Side-chain swaps in a minibinder against a Phascolarctobacterium cupin protein

A tyrosine stands out among the mostly smaller side chains on the strands of the target, a cupin domain-containing protein from Phascolarctobacterium. Binding outcomes and structures alike came from computer prediction, and none was measured.

Target sequence: MAAAVGMLLVCNVAAAETAELQTVTKAGSNATVQANPKNFTGTAWVTSLFSANSPSKTYAAVVSFTPGARTNWHIHSTGQSLIVTEGFGYTQEWGREIVVLYPGDVVWCPPGVKHWHGASSNTSMSHIAVSEVSDKGVTWLEPVTDRQYPK

Starting sequence of the 91-residue helical minibinder: SELDRFLRGLSRDEAVELFVEVLRELERSGLSPLEKMRQMRALLRRMGADDPDDNRAAMGVVQGFILFGADLDAAAEALADIVVAAVRRQQ

The two are predicted to dock like this:
Amino acid sequence: MAAAVGMLLVCNVAAAETAELQTVTKAGSNATVQANPKNFTGTAWVTSLFSANSPSKTYAAVVSFTPGARTNWHIHSTGQSLIVTEGFGYTQEWGREIVVLYPGDVVWCPPGVKHWHGASSNTSMSHIAVSEVSDKGVTWLEPVTDRQYPK
Amino acid sequence: SELDRFLRGLSRDEAVELFVEVLRELERSGLSPLEKMRQMRALLRRMGADDPDDNRAAMGVVQGFILFGADLDAAAEALADIVVAAVRRQQ
């Protein structure tokens, strides 16, 4: 089984992609998947918006947090933009003050910067996350403790 | 091809087992996230998700797993559902 799976992956490498036409992905058509609690405290949901493809390395998803839920501390090797769409939340760069997030706010976390983000303790929060796929991807670190989280 | 016919003939449970093994292998592989995405896109097309809407939906699940830490077993179940439904529509 493992050897056959390895052959499938290797045989699919370097498949050429043709030029793409414009597409429209209708709202609600992509699946929502619960975030793995290994990388999140509380309950969060991820709904893909678009994936990296041959000419573009950008990707985006909506991440929705229940009250009190948040990511672990983490680093995006290429940086991460967040666009808050609903509810109230927080973000924090390691070593700096927590910033309250409101709908319409935009966060830019530079490459290599350790940060977290999530909902406030008494509202949900949703944001779009935009980043670029890279060789290193996302480095997930330790959970944000209740002591670190604002209350 | 014979491989394609085999892959498109899997039951839902067989497809789940395959995706569990594939996702585990990707986690172990050392491949870059971009290469993981490329390989999954190609595999999904071979398994019957070659319609753009089906492939996009499946790749959203793959992205959730690779980039956002989604649960492996849940991702495998969702991928299998998408692929099996896509194959049934082609029959």

Each variant was made from the best design so far, called the incumbent, and compared with it. All swaps were in the binder.

The S32R variant showed essentially unchanged predicted binding. It replaced a small loop serine with a long, positively charged arginine. Neither it nor the starting design could be placed reliably on the target, so there were no contacts to compare, and the start remained the incumbent.

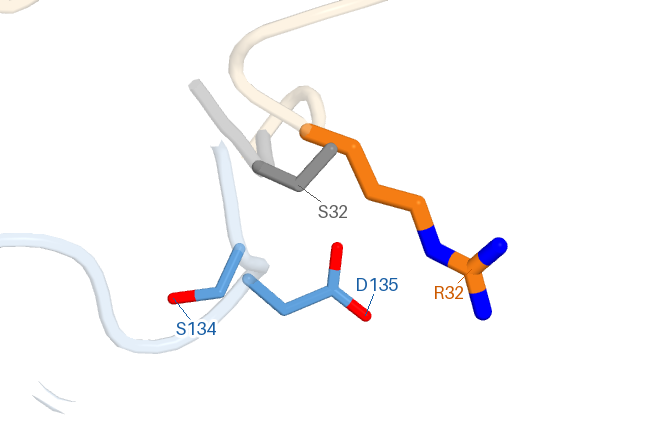
Binder swap S32R, with the old side chain in gray, the new one in orange, and target S134 and D135 in blue. These views use one predicted model apiece and draw its polar contacts as dashes; the text goes by what most predictions agree on, which may be fewer bonds.

The G60Q and F68L variant was predicted to bind more weakly than the incumbent. It added a polar side chain in helix 4 and removed an aromatic ring from the following loop. The binding mode stayed uncertain, and the effects of the two swaps could not be separated.

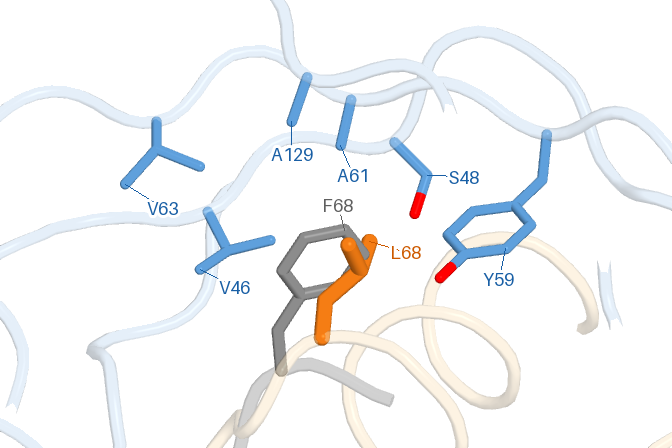
Binder swap F68L with target V46, S48, Y59, A61, V63 and A129.

R38T was expected to leave the complex about as stable as before. Exchanging a charged arginine in helix 3 for a short threonine produced no dependable docking, and the swap was not kept.

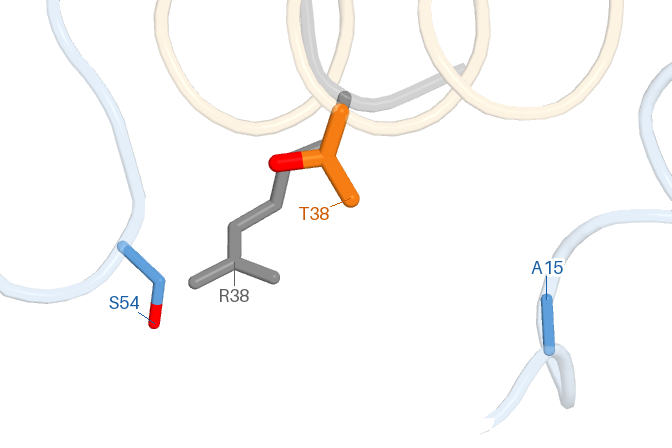
Binder swap R38T with target A15 and S54.

For R41E with A42S, the computed binding outlook was neutral. Reversing one charge and adding a hydroxyl in helix 3 still left the binder without a defined position on the target.

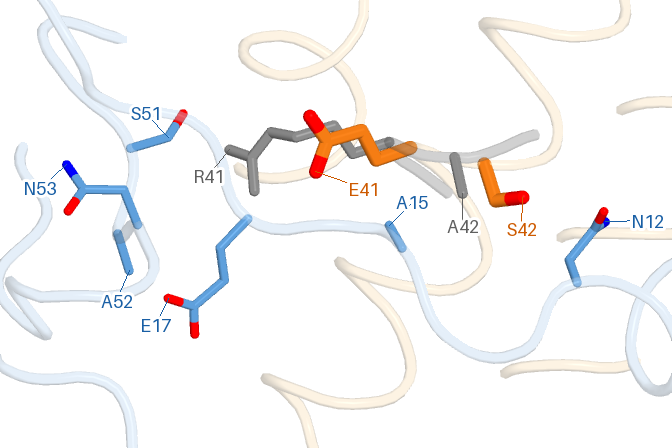
Binder swaps R41E and A42S with target N12, A15, E17, S51, A52 and N53.

G60H was forecast to come out behind the incumbent if tested. Both variants that gave this glycine a side chain had now lost ground, which suggested limited room at position 60, although no reliable contacts supported that reading.

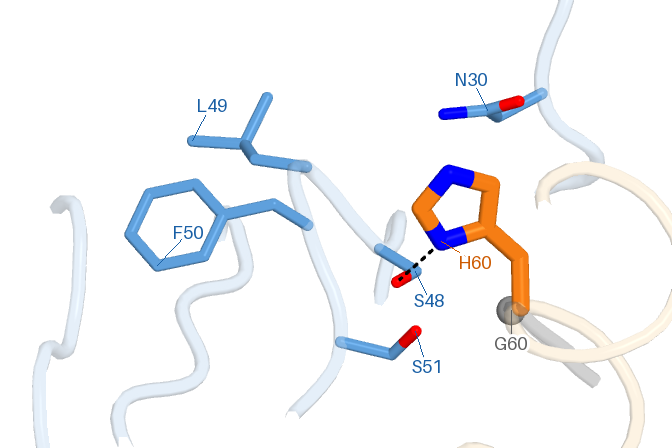
Binder swap G60H with target N30, S48, L49, F50 and S51.

With Q63Y and A70N, modelled binding deteriorated. The pair put a bulky ring in helix 4 and an amide in the next loop. The interface remained unresolved, leaving the loss unexplained and the starting design still the incumbent.

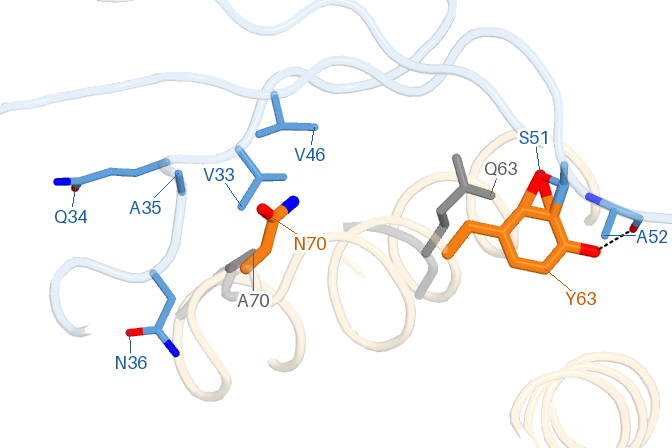
Binder swaps Q63Y and A70N with target residues including V33, Q34, N36, V46 and S51.

The L67Y variant showed far better predicted binding and became the incumbent. The binder now took up a defined position, with its new tyrosine in helix 4 resting against target Y59. A broad aromatic ring plausibly matched the target tyrosine better than a branched leucine could.

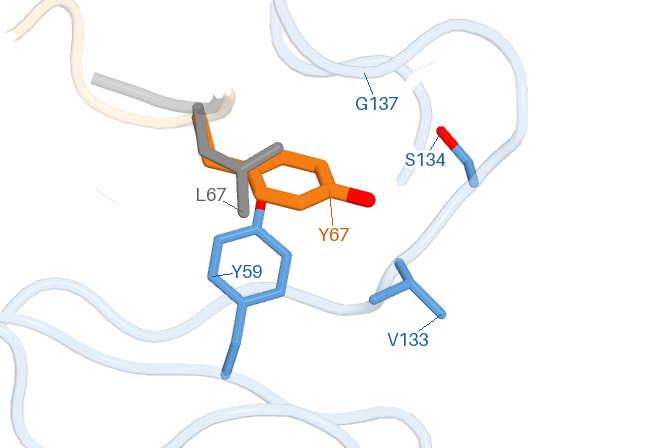
Binder swap L67Y with target Y59, V133, S134 and G137.

The F68R variant was predicted to bind far more weakly than the incumbent. Binder F68 had lain against target V46, Y59, A60 and A61, and with arginine the complex was no longer well defined. This largely nonpolar patch probably offered little to offset the cost of burying a charge.

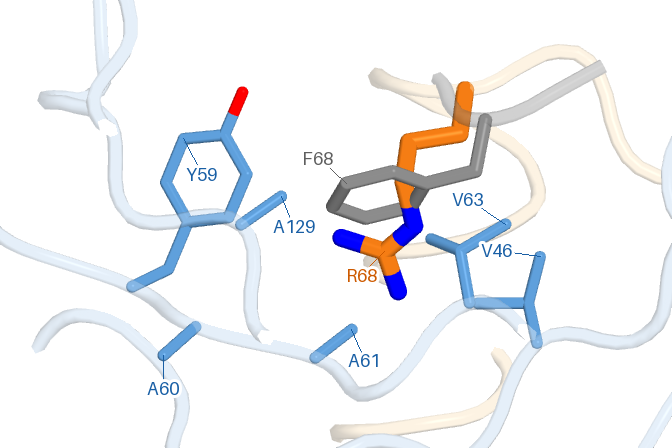
Binder swap F68R with target V46, Y59, A60, A61, V63 and A129.

A42V was expected to make little difference to the complex and was not carried forward. Neither alanine nor valine at this helix 3 position made lasting contact with the target, consistent with the neutral result.

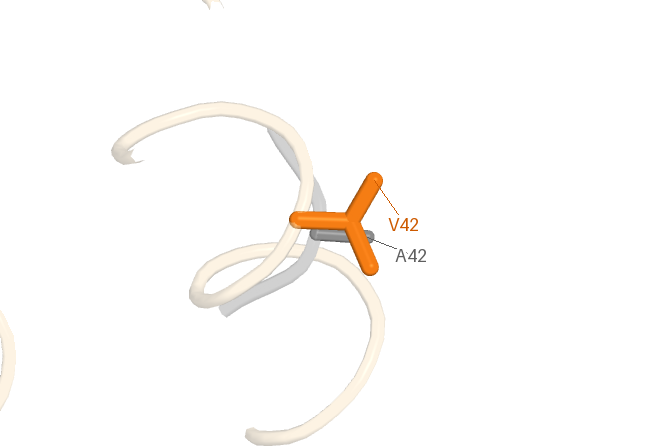
Binder swap A42V, with no target residue near enough to be drawn.

For A57V with A74W, the computed outlook was negative. Binder A57 had grazed target N30, and valine brushed S29 and A31 as well. In helix 5, binder A74 had only just reached target V33 and Q34, whereas tryptophan packed against both and against W45, and hydrogen-bonded to Q34. These added contacts did not explain the decline, which could have come from either swap.

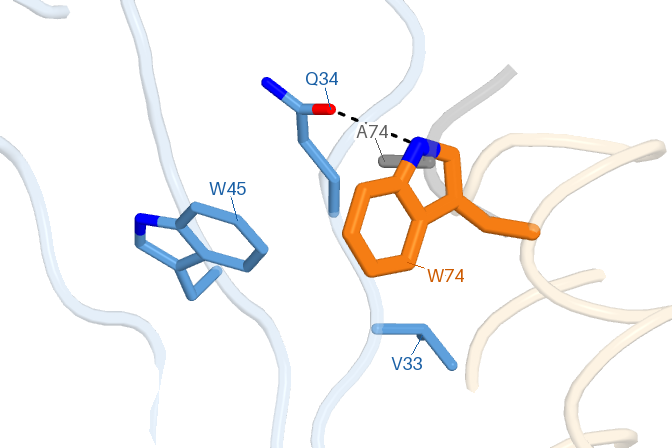
Binder swap A74W with target V33, Q34 and W45.

Y67V was forecast to fall far behind the incumbent. It removed the ring that had met target Y59, and the binder lost its settled position. Valine was presumably too short to replace that contact, and its branching near the backbone also tends to suit helices poorly.

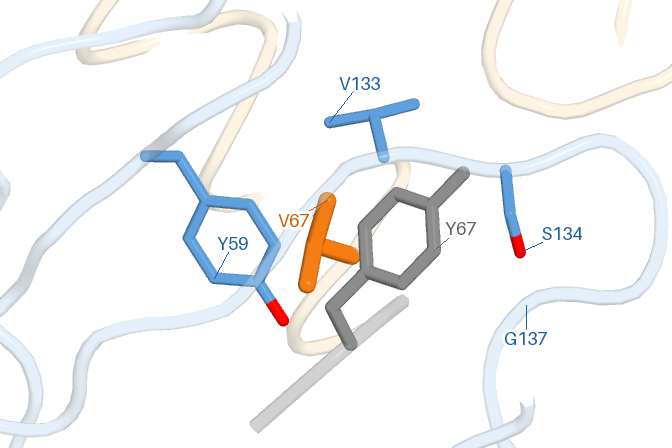
Binder swap Y67V with target Y59, V133, S134 and G137.

With G69M and A78S, modelled binding deteriorated sharply. Binder G69 had formed a backbone-to-backbone hydrogen bond with target N36, while binder A78 had lightly touched target A31 and V33. No reliable docking remained afterwards. Glycine may have allowed a loop shape that methionine could not adopt, but a cost from A78S could not be excluded.

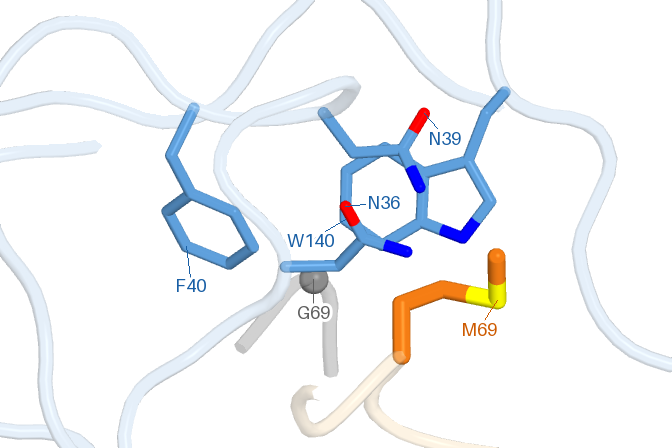
Binder swap G69M with target N36, N39, F40 and W140.

The A74I variant showed far poorer predicted binding. Alanine had sat at the edge of contact with target V33 and Q34, and with isoleucine the placement of the whole binder became uncertain. Taken with the earlier variant carrying A74W, this suggested that bulk was unhelpful here, perhaps especially bulk close to the backbone.

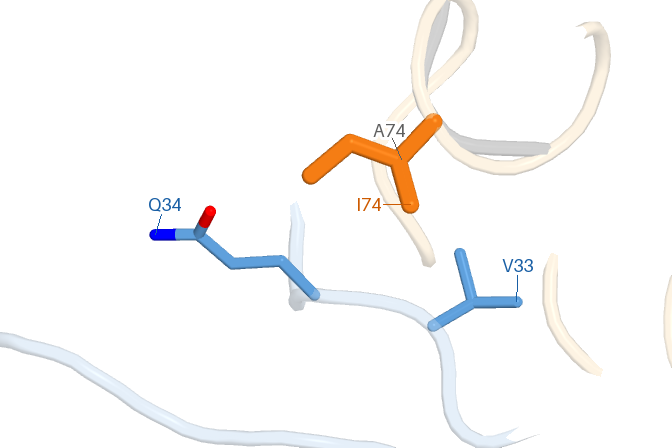
Binder swap A74I, laid onto the earlier design's pose, with target V33 and Q34.

The F68L and A74S variant was predicted to bind more strongly than the incumbent, and both swaps were kept. Binder L68 retained packing against target V46 and Y59 but gave up A60 and A61. Binder S74 packed against target Q34 and hydrogen-bonded to its backbone, a natural role for a small hydroxyl side chain beside a loop. Elsewhere, binder L34 gained contact with target D135, binder R56 met target T23, and binder R41 bonded to the backbone of target A52. Binder Q63 lost hydrogen bonds to target S48, S51 and the A60 backbone.

The serine's new bond was a plausible source of the gain, but neither swap was tried alone. F68L had earlier been part of a losing variant, with a different partner and before Y67 was present.

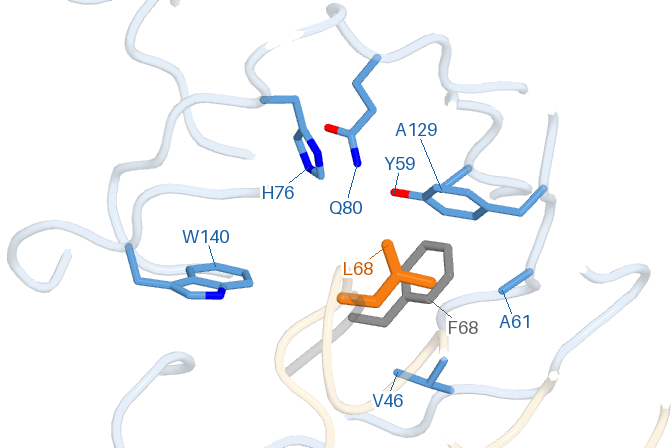
Binder swap F68L with target residues including V46, Y59, A61, Q80 and W140.

Y67L was expected to weaken the complex greatly. In the incumbent, binder Y67 packed against target Y59, V133 and G137 and hydrogen-bonded to the backbone of S134. Leucine kept only the Y59 and V133 contacts. Binder L34 also left target S134 and D135, and binder R41 lost its bond to target A52, although binder Q63 regained its bonds to target S48 and S51. Nonpolar packing alone thus seemed insufficient, with the tyrosine's reach and hydroxyl probably securing the target loop.

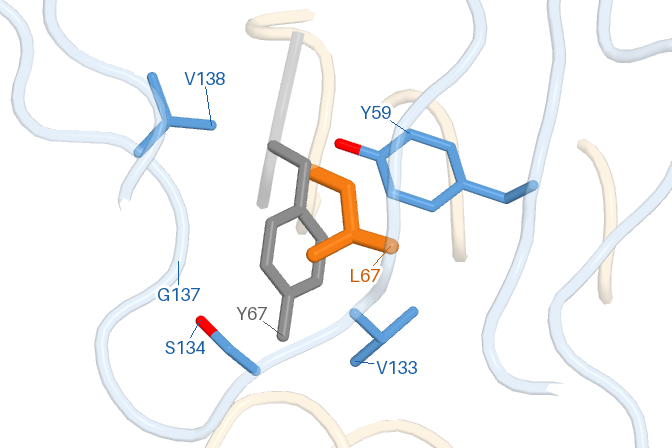
Binder swap Y67L with target Y59, V133, S134, G137 and V138.

For Q63T with A75V, the computed outlook was positive, and the variant became the incumbent. Binder Q63 had bonded to the backbone of target F50 and A52 and packed against S51 and Y59, whereas threonine kept only the Y59 contact. At binder position 75, valine turned a glancing contact with target V33 into nonpolar packing. That packing may have outweighed the lost hydrogen bonds, which often yield little net benefit in competition with water, but the swaps were not separated.

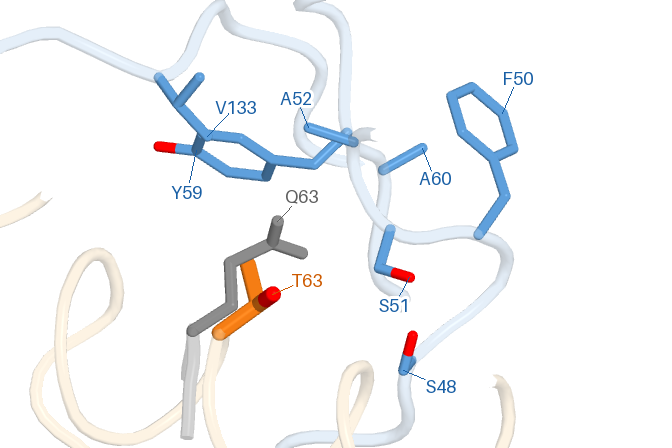
Binder swap Q63T with target residues including F50, S51, A52 and Y59.

L68T with S74A was forecast to come out behind the incumbent. Binder T68 still met target V46 but no longer Y59, and binder A74 kept target V33 while losing both its packing and its hydrogen bond with Q34. Binder D71 also stopped packing against target Q34, as did binder V75 against target V33. Either swap could have loosened this stretch of the interface, and neither was kept.

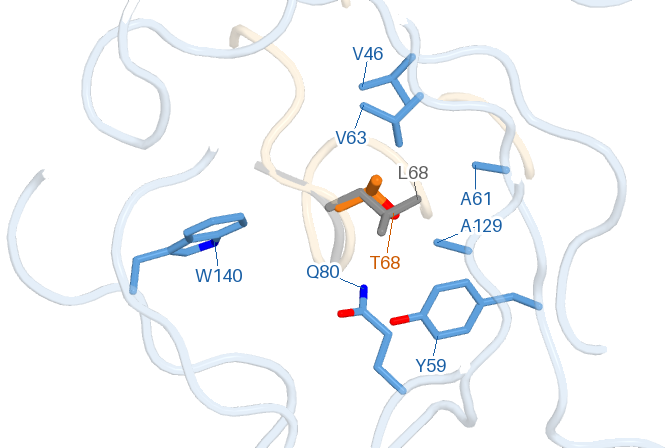
Binder swap L68T with target residues including V46, Y59, A61 and W140.

The best design overall was the Q63T and A75V variant, which also carried L67Y, F68L and A74S. It was predicted to bind far better than the start, through a confidently modelled interface.

Final sequence: SELDRFLRGLSRDEAVELFVEVLRELERSGLSPLEKMRQMRALLRRMGADDPDDNRAAMGVVTGFIYLGADLDSVAEALADIVVAAVRRQQ

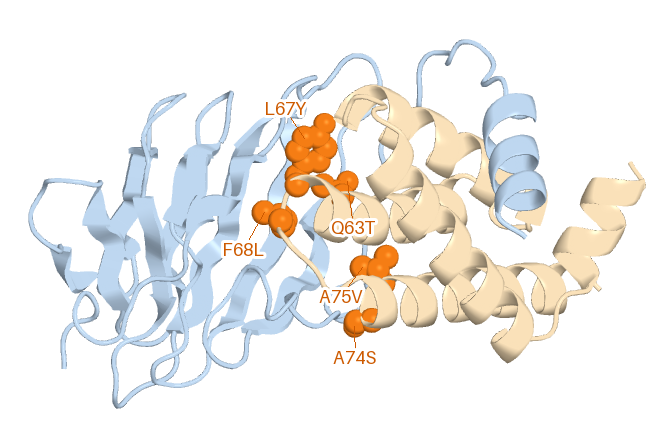
The whole final complex, with the target in pale blue, the binder in pale orange, and side chains that differ from the start as orange spheres.

The predictions favored a binder that gathered side chains around target Y59 and engaged the backbone of the nearby loops. The clearest preference was for tyrosine at binder position 67, which bridged target Y59 and the loop from V133 to G137. Binder position 68 suited a hydrophobic residue, leucine or phenylalanine, against target V46 and Y59. A compact threonine at binder 63 beside target Y59, a small hydrogen-bonding serine at binder 74 beside target Q34, and a valine at binder 75 against target V33 were also favored, though each only as part of a pair.

In the final model, binder G69 and D71 made backbone hydrogen bonds with target N36 and Q34, respectively. Binder L3, V22 and L26 covered the target's nonpolar helix at V5, L8 and L9, and binder R41 formed a salt bridge with target E17, but no swap probed these contacts in a well-defined complex. The predictions argued against leucine or valine at binder position 67, arginine at 68 and bulky residues at 74, and more tentatively against replacing the glycines at 60 and 69.